# Nanobody substitutions against a molybdopterin synthase catalytic subunit

The target, a molybdopterin synthase catalytic subunit from Alphaproteobacteria: MAVSVKVQTERFDAGALLDALTGRDSSCGAVASFTGQVRGGDDLVALELEHYPGVTEQALGRIADEAVRRWSLGEAVIIHRVGRMAVGEPIVFVGASAPHRRAALEATSFMIDILKTQAPFWKREHTSSGSHWVEPRPGDDEAASAWLAGEKESTA

The starting nanobody: EVQLQASGGGFVQPGGSLRLSCAASGSGSIPDNVGWFRQAPGKEREFVSAILELFGPRSYYADSVKGRFTISRDNSKNTVYLQMNSLRAEDTATYYCAPIEGYTSPGDYRYWGQGTQVTVSS

Predicted complex (target, then binder):
Amino acid sequence: MAVSVKVQTERFDAGALLDALTGRDSSCGAVASFTGQVRGGDDLVALELEHYPGVTEQALGRIADEAVRRWSLGEAVIIHRVGRMAVGEPIVFVGASAPHRRAALEATSFMIDILKTQAPFWKREHTSSGSHWVEPRPGDDEAASAWLAGEKESTA
Amino acid sequence: EVQLQASGGGFVQPGGSLRLSCAASGSGSIPDNVGWFRQAPGKEREFVSAILELFGPRSYYADSVKGRFTISRDNSKNTVYLQMNSLRAEDTATYYCAPIEGYTSPGDYRYWGQGTQVTVSS
């Protein structure tokens, strides 16, 4: 199967997911992955995410399908958690196998960039003072930007 | 920053139909990804339907409304519709439309507006 997508409450093992991608397709010389995790700061104790069952999974599937199409991937994997996740816990694994390194890296970046803006979720932050809906922060929250640090390393 | 406003609710008998409209207020354009949600008194808000434009338009439905409700978009009118057929008493709720966005966007449920009441009773 070229695409594997799952939304789950259970913790995943990113190392095991990466190992499973490796060596599956002898025509692929590259495997790339990204793991997002809950970043601490601003009293944050935990992040809580919910999805729209069926809808979120299908949207993630379409993102992965598009990545496979654009970069001729061997496989694309998206495993995304929902529920309450403490600071430091993994949130999402994205992985891609491809014939060459540029395709694997670009497809991985594409999938995470698109899913963060287009895959339907909602979020609540739990802080030491309570649980509340969080207003988007003006400009870049350096904590949120560093959580996305793999994306900050510019291609220029 | 786009506020979406739902309208078209009303009273209807079981088995009847209504069409709800979702439009952007002010000068904004209706977003690519729009969802319909509903909330009955004493219950949590629940997902009803969505239209997403990601790599082409796709419509999605909660199991409880599949086959009875249809979501559509009319770009010439800058509007998303929810056609509700074969209405049941269980569909009674305030209906909201909202942008559907990833978790880094300001499309939070807190910005849904007032909603439109749908009451299905004999």
């Amino acid at each position: 199967m070229a695409v594997s997508v799952k939304v789950q409450t259970e913790r995943f093992d990113a190392g095991a997911l990466l190992d499973a991608l490796t060596g599956r397709d002898s025509s692929c010389g590259a495997v790339a992955s990204f793991t997002g995790q809950v970043r601490g700061g601003d009293d944050l104790v935990a992040l809580e995410l919910e999805h729209y069952p069926g809808v979120t999974e299908q949207a993630l599937g379409r993102i992965a399908d598009e990545a496979v199409r654009r970069w001729s991937l061997g496989e694309a994997v998206i495993i995304h958690r929902v529920g309450r996740m403490a600071v430091g816990e993994p949130i999402v694994f994205v992985g891609a196998s491809a014939p060459h390194r540029r395709a694997a890296l670009e497809a991985t970046s594409f999938m995470i960039d698109i899913l963060k803006t287009q895959a339907p979720f909602w979020k609540r932050e739990h802080t030491s003072s309570g649980s509340h809906w969080v207003e988007p922060r003006p400009g870049d929250d350096e904590a949120a930007s560093a959580w996305l640090a793999g994306e900050k390393e510019s291609t220029a | 920053e786009v506020q979406l406003q739902a309208s078209g609710g009303g009273f209807v008998q079981p088995g009847g139909s209504l069409r709800l409209s979702c439009a952007a207020s002010g000068s904004g354009s209706i977003p690519d990804n729009v969802g319909w949600f509903r909330q009955a008194p004493g219950k949590e808000r629940e997902f009803v339907s969505a239209i997403l434009e990601l790599f082409g338009p796709r419509s999605y439905y909660a199991d409880s409304v599949k086959g009875r409700f249809t979501i559509s978009r009319d770009n010439s009118k800058n509007t998303v519709y929810l056609q509700m057929n074969s209405l049941r008493a269980e569909d009674t709720a305030t209906y909201y439309c909202a942008p559907i966005e990833g978790y880094t966007s300001p499309g939070d449920y807190r910005y849904w507006g007032q909603g439109t009441q749908v009451t299905v009773s004999s």

The site combined a helical face, including target V55, R62, I63, E66 and F110, with a stretch running from target K116 to K123. The nanobody's CDR2 lay against the helices, its CDR3 followed the other stretch, and framework F37 and F47 rested on target Y52. Residues are numbered sequentially along each chain, not by an antibody scheme.

All structures and outcomes here were computed, and no affinity was measured. Each trial made substitutions in the working design, the best nanobody up to that point, and was compared with it.

Trial 1. L52F/T104N came out ahead in the prediction and became the working design. In CDR2, L52 had only grazed the target, whereas the larger F52 reached target P120, a ring well suited to an aromatic partner. In CDR3, N104 brushed target K116, P136, R137 and D140, where threonine had made no lasting contact. Nearby S105 gained a hydrogen bond to the backbone of target F121. Either substitution could have contributed.

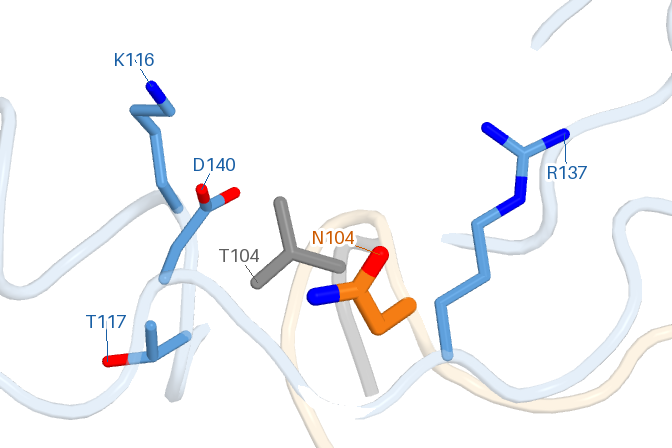
T104N beside target K116, T117, R137 and D140, with the old side chain gray, the new one orange and target residues blue. These views use one predicted model apiece and draw its polar contacts as dashes; the text goes by what most predictions agree on, which may be fewer bonds.

Trial 2. G56M/S105G was expected to be a much weaker binder. M56 added packing on target R62 and E66, but binder L54 lost its backbone hydrogen bond to R62 and binder N33 its bond to target Q118. G105 still bonded to target F121 but had no side chain to lay against W122. The added packing apparently could not offset these losses.

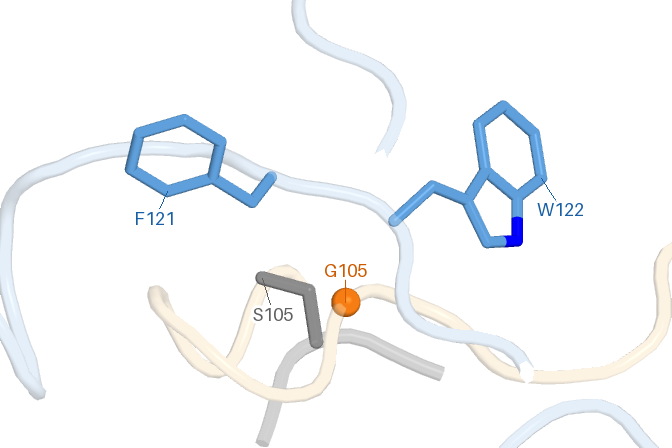
S105G beside target F121 and W122.

Trial 3. F55D/G102D fell far behind in the prediction. Binder F55 had packed among target R62, I63, E66, F110 and L148, while G102 had paired its backbone with target T117 and A119. No reliable pose emerged, so the explanation is tentative: aspartate would put charge into a largely nonpolar patch beside an acidic residue, and might crowd the backbone pairing.

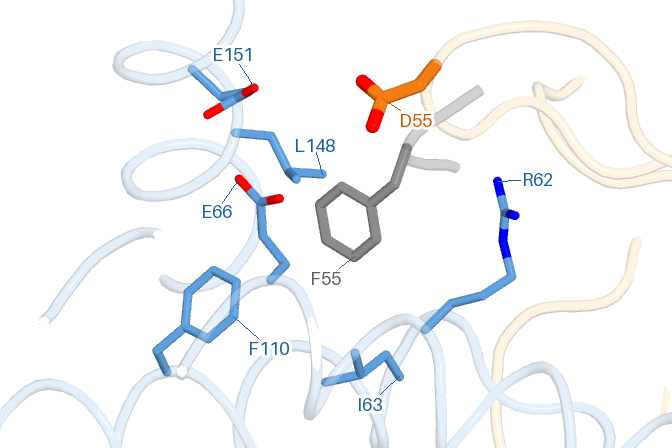
F55D laid onto the earlier design's pose, among target R62, I63, E66, F110 and L148.

Trial 4. With Y103D/P106E, the nanobody was expected to be a far weaker binder. In CDR3, Y103 had hydrogen-bonded to target H80 and packed on H80, L115, K116 and F121, and P106 had rested on target P136. The variant could not be placed with confidence. Exchanging both rings for acids plausibly removed nonpolar surface and loosened the loop.

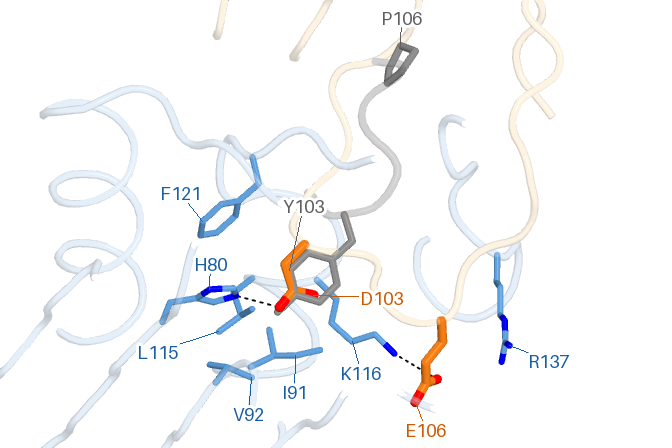
Y103D/P106E, with target H80, L115, K116, F121 and R137.

Trial 5. N33Y/Y103F came out far behind in the prediction. In CDR1, Y33 bonded to the backbone of target Q118 and touched P120. F103, lacking the hydroxyl that could bond to target H80, gave up the tyrosine's contacts and packed on target K123 instead. The pose shifted, suggesting that the hydroxyl helped locate CDR3, although the bulkier residue 33 could also have moved the nanobody.

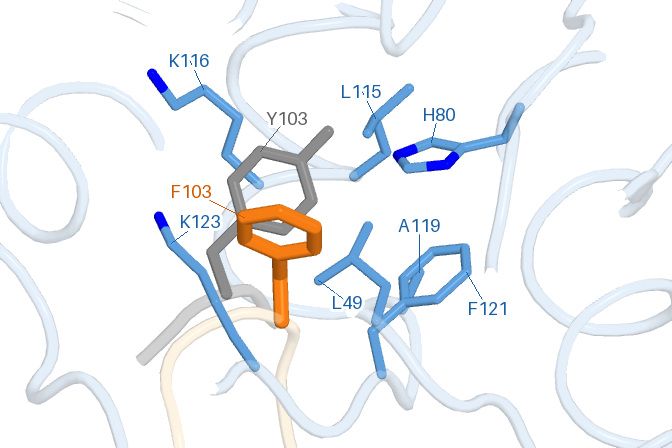
Y103F, with target H80, L115, K116, F121 and K123.

Trial 6. A much weaker binder was expected from G56Y/Y103F, and no dependable pose was found. The hydroxyl at binder position 103 was again missing, while a large ring replaced the glycine whose backbone had bonded to target R62. The repeated result cast suspicion on Y103F without isolating it.

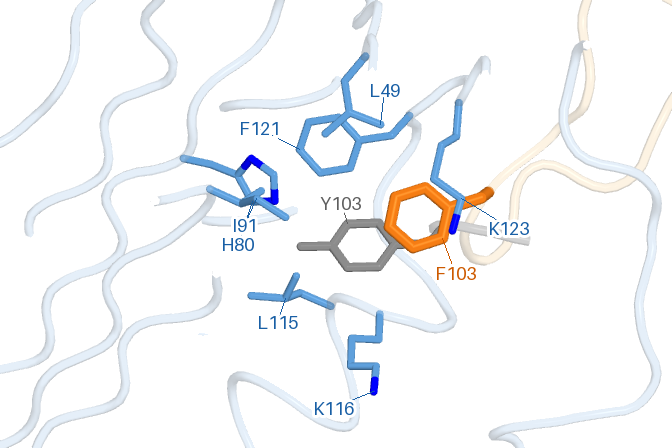
Y103F laid onto the earlier design's pose, near target H80, L115, K116 and F121.

Trial 7. F55Q/R58S finished far behind in the prediction. Polar Q55 only skimmed target R62 and E66, abandoning the phenylalanine's nonpolar contacts. S58 removed a positive charge near target R62, but also the arginine's hydrogen bond to target Q58. Binder L54 and G56 lost their backbone bonds to R62, as though the loop needed its aromatic anchor to stay seated.

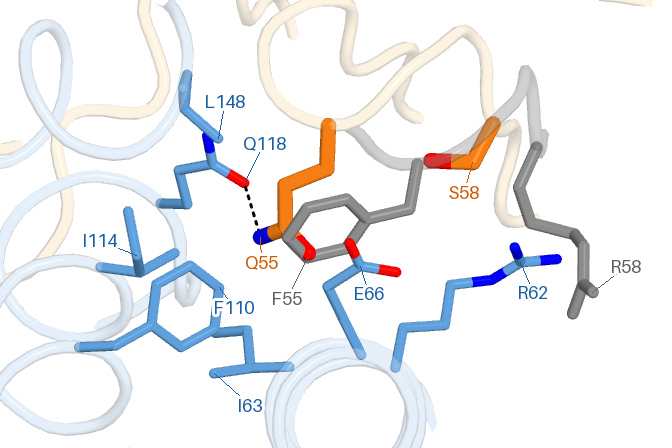
F55Q/R58S, with target R62, I63, E66, F110 and L148.

Trial 8. F55L/G56E was expected to be a weaker binder. L55 packed only on target E66, no longer reaching I63, F110 or L148. E56 kept the backbone bond to target R62 but formed no salt bridge with it. Leucine, though hydrophobic, seemed too small to replace the ring.

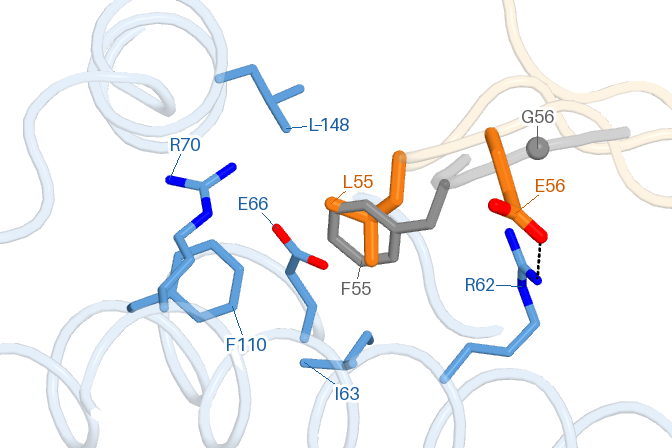
F55L/G56E, with target R62, I63, E66, F110 and L148.

Trial 9. R58F/S105N was expected to be a stronger binder, and both substitutions were carried forward. F58 gave up the hydrogen bond to target Q58 but packed along target Q58, A59 and R62. It probably helped by covering the helix without setting a positive charge against R62. N105 preserved the serine's contacts with target F121 and W122, so the clearer change lay at binder position 58, though neither was tested alone.

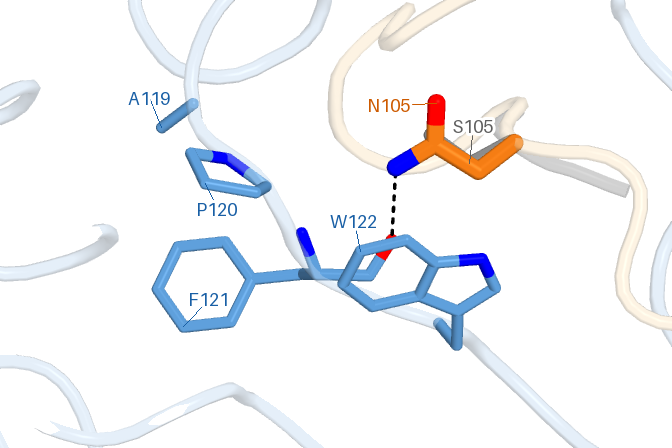
S105N beside target A119, P120, F121 and W122.

Trial 10. The prediction put F55M/D108Q far behind. M55 retained target E66 and F110 but lost I63, I114 and L148, suggesting that a flexible chain filled this patch less well than a flat ring. Q108 lost the aspartate's faint contact with target W133. Binder G102 and N105 each also lost a hydrogen bond to the target backbone.

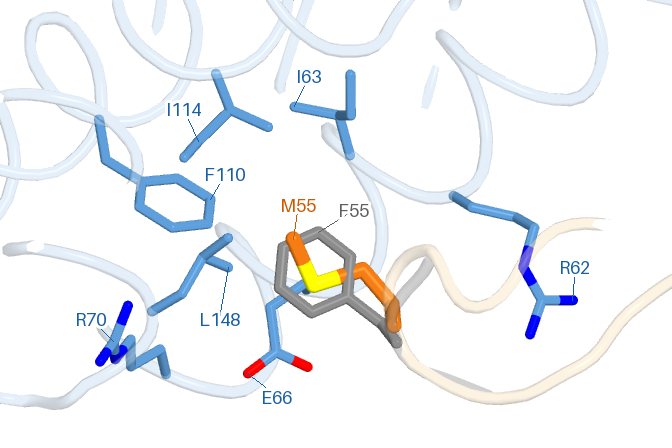
F55M among target R62, I63, E66, F110, I114 and L148.

Trial 11. P57M/E101Y came out about level in the prediction and was not kept. Like the proline, M57 scarcely met target R62, and Y101, like the glutamate, made only glancing contacts around target T117. Binder P106 gained a hydrogen bond to target W122 while binder L54 lost its bond to target R62, so gains and losses may have cancelled.

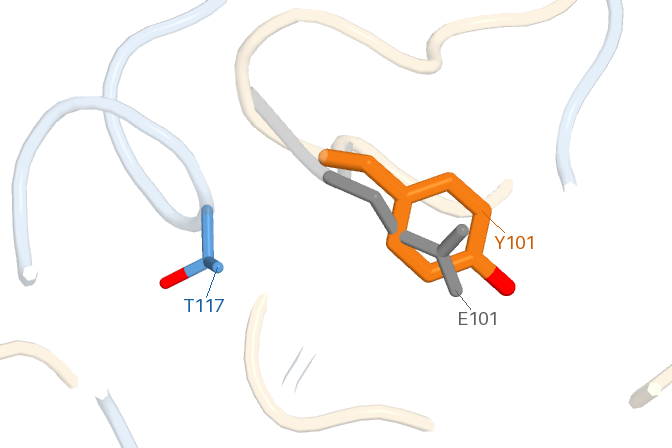
E101Y beside target T117.

Trial 12. N33Y/F55Y was expected to be a much weaker binder. Y33 replaced the hydrogen bond to target Q118 with packing. Y55 still touched target E66 and F110 but lost I63, I114, L148 and the backbone bond to R62. The added hydroxyl may have fitted poorly in the nonpolar patch, although N33Y had also featured in an earlier setback.

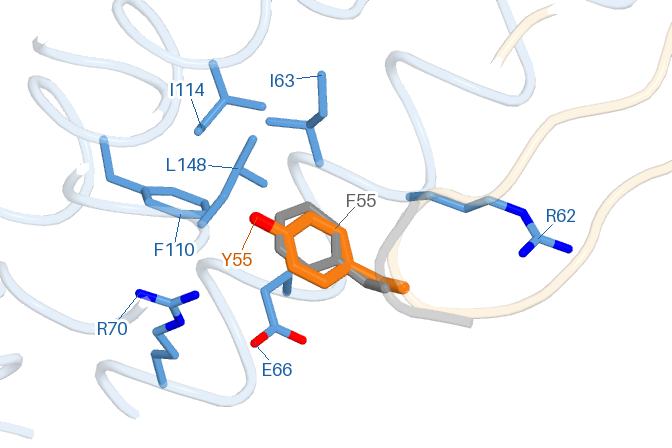
F55Y among target R62, I63, E66, F110, I114 and L148.

Trial 13. L54F/F58L landed far behind in the prediction. F54 kept contact with target A59, I63 and Q118 but lost both packing and hydrogen bonding to R62. L58 retained the phenylalanine's partners and added target V55. The pose shifted and framework F37 left target Y52, perhaps because the ring at binder position 54 needed more room than the site allowed.

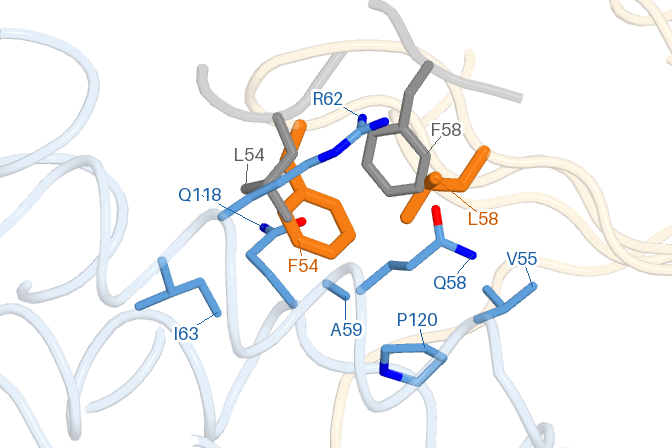
L54F/F58L, with target V55, Q58, A59, R62, I63 and Q118.

Trial 14. For A50G/F58S, the expectation was a far weaker binder. Both substitutions shrank CDR2 side chains: G50 lost a light touch on target V55, and S58 kept target R62 but lost Q58 and A59. Binder F52 also parted from target P120. Thinner coverage of the helix was a likely cause.

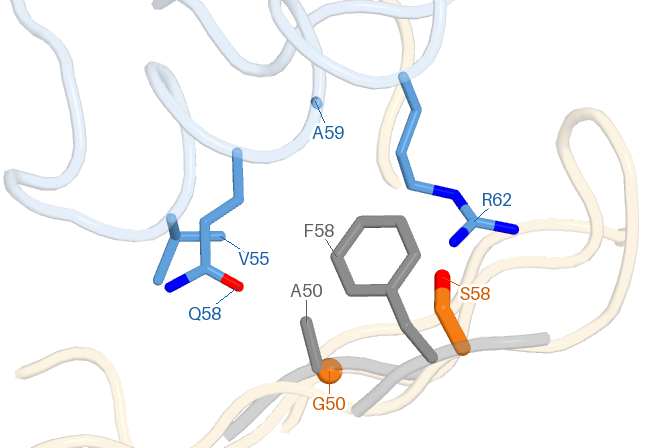
A50G/F58S beside target V55, Q58, A59 and R62.

Trial 15. I100L/E101Y moved ahead in the prediction and became the working design. L100 kept the isoleucine's contact with target P120 and added W122, plausibly because leucine branches farther from the backbone. Y101 remained peripheral, and binder G102 switched a backbone bond from target A119 to F121, as in trial 11. That earlier level result pointed toward I100L, although P57M could have masked a benefit of the tyrosine.

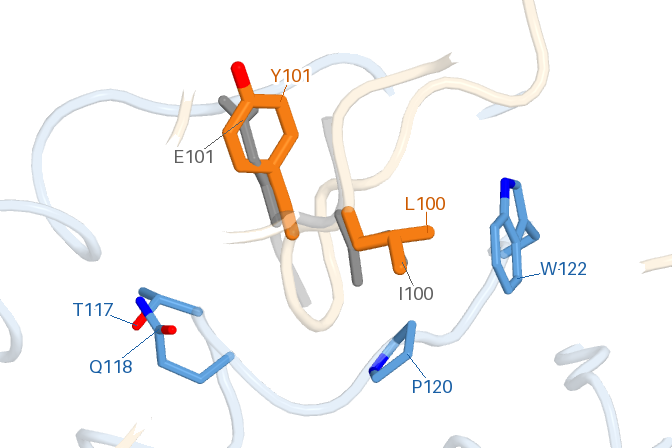
I100L/E101Y beside target T117, Q118, P120 and W122.

Trial 16. G56K/F58L came out behind in the prediction. K56 kept the backbone bond to target R62, and L58 kept the packing on target Q58 and R62, so their direct contacts did not explain the result. The losses lay nearby, where binder L54 left target A59 and I63, and binder F52 left target P120.

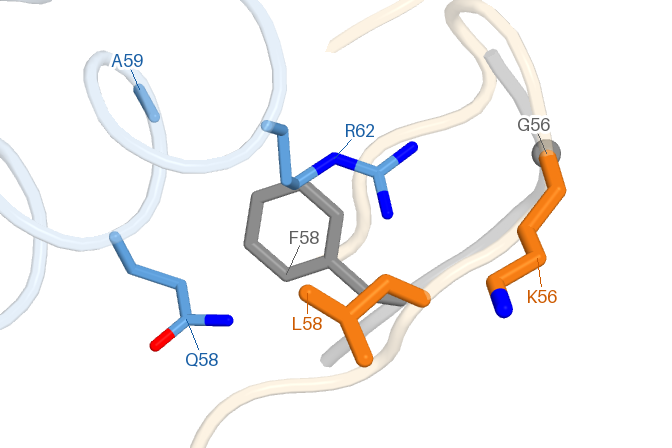
G56K/F58L beside target Q58, A59 and R62.

Trial 17. L54I/N105Y was expected to be a far weaker binder. I54, branched closer to the backbone, no longer packed on target I63. Y105 stayed on target W122 but lost the hydrogen bond to the F121 backbone, and binder L100 lost target P120 and W122. Both loops appeared to fit less closely.

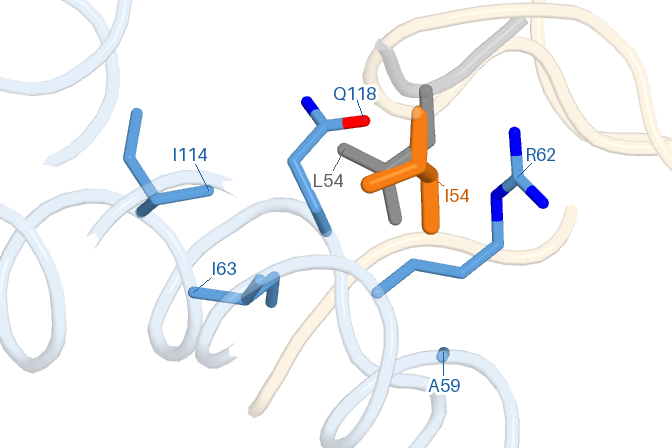
L54I among target A59, R62, I63, I114 and Q118.

Trial 18. G107Y/R110D trailed in the prediction. In CDR3, Y107 packed on target W133, which glycine had only brushed, while binder position 110 made no lasting contact with either charge. Binder N104 gained hydrogen bonds to target F121, but binder F52, Y60 and L100 lost packing on target A59, Q58 and P120, respectively. Those losses may have outweighed the gains.

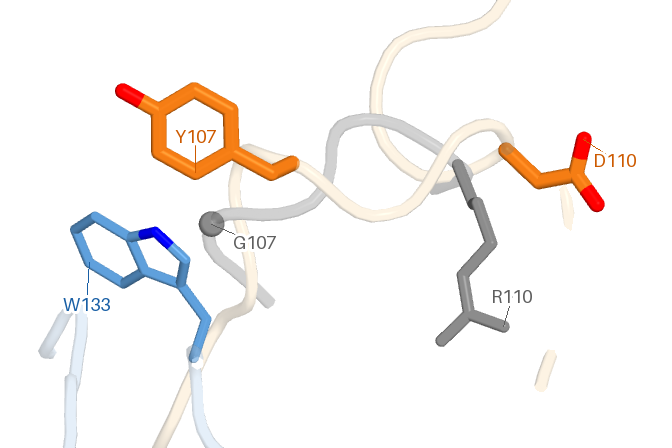
G107Y/R110D, with the old binder laid onto the new pose and target W133 drawn.

The best design overall came from trial 15 and carried L52F/R58F/I100L/E101Y/T104N/S105N. It was expected to be a much stronger binder than the starting nanobody, and its interface was modelled with confidence.

Its sequence: EVQLQASGGGFVQPGGSLRLSCAASGSGSIPDNVGWFRQAPGKEREFVSAIFELFGPFSYYADSVKGRFTISRDNSKNTVYLQMNSLRAEDTATYYCAPLYGYNNPGDYRYWGQGTQVTVSS

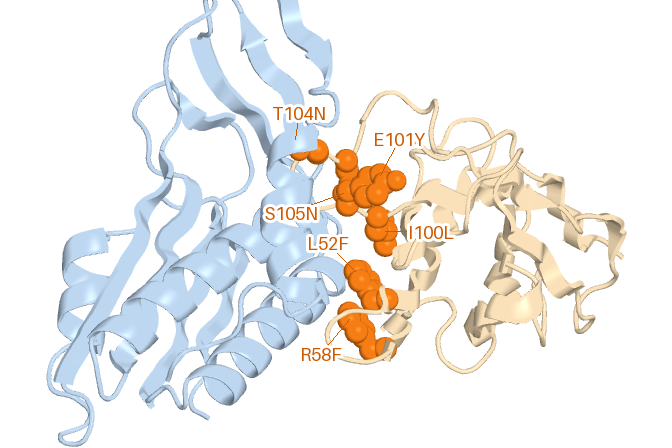
The final complex, with the target pale blue, the binder pale orange and side chains that differ from the start as orange spheres.

Because substitutions came in pairs, the target's preferences remain inferences. On the helical face, the predictions favored phenylalanine at binder position 55 against target I63, F110, I114 and L148, flanked by L54 and G56, with all three backbones bonding to target R62. They favored uncharged aromatic cover from binder F52 and F58, supported by framework F37, F47 and Y60.

Along the neighboring stretch, they favored binder Y103 with its hydroxyl available to target H80, G102 pairing with the target backbone, and L100 against target P120 and W122. Small polar side chains suited binder position 33, facing target Q118, and position 105, facing the target F121 backbone.

The predictions argued against smaller or more polar replacements for binder F55, reshaping L54, adding a side chain at position 56, or removing the ring or hydroxyl of Y103. They favored added bulk where it extended packing while leaving these anchors seated.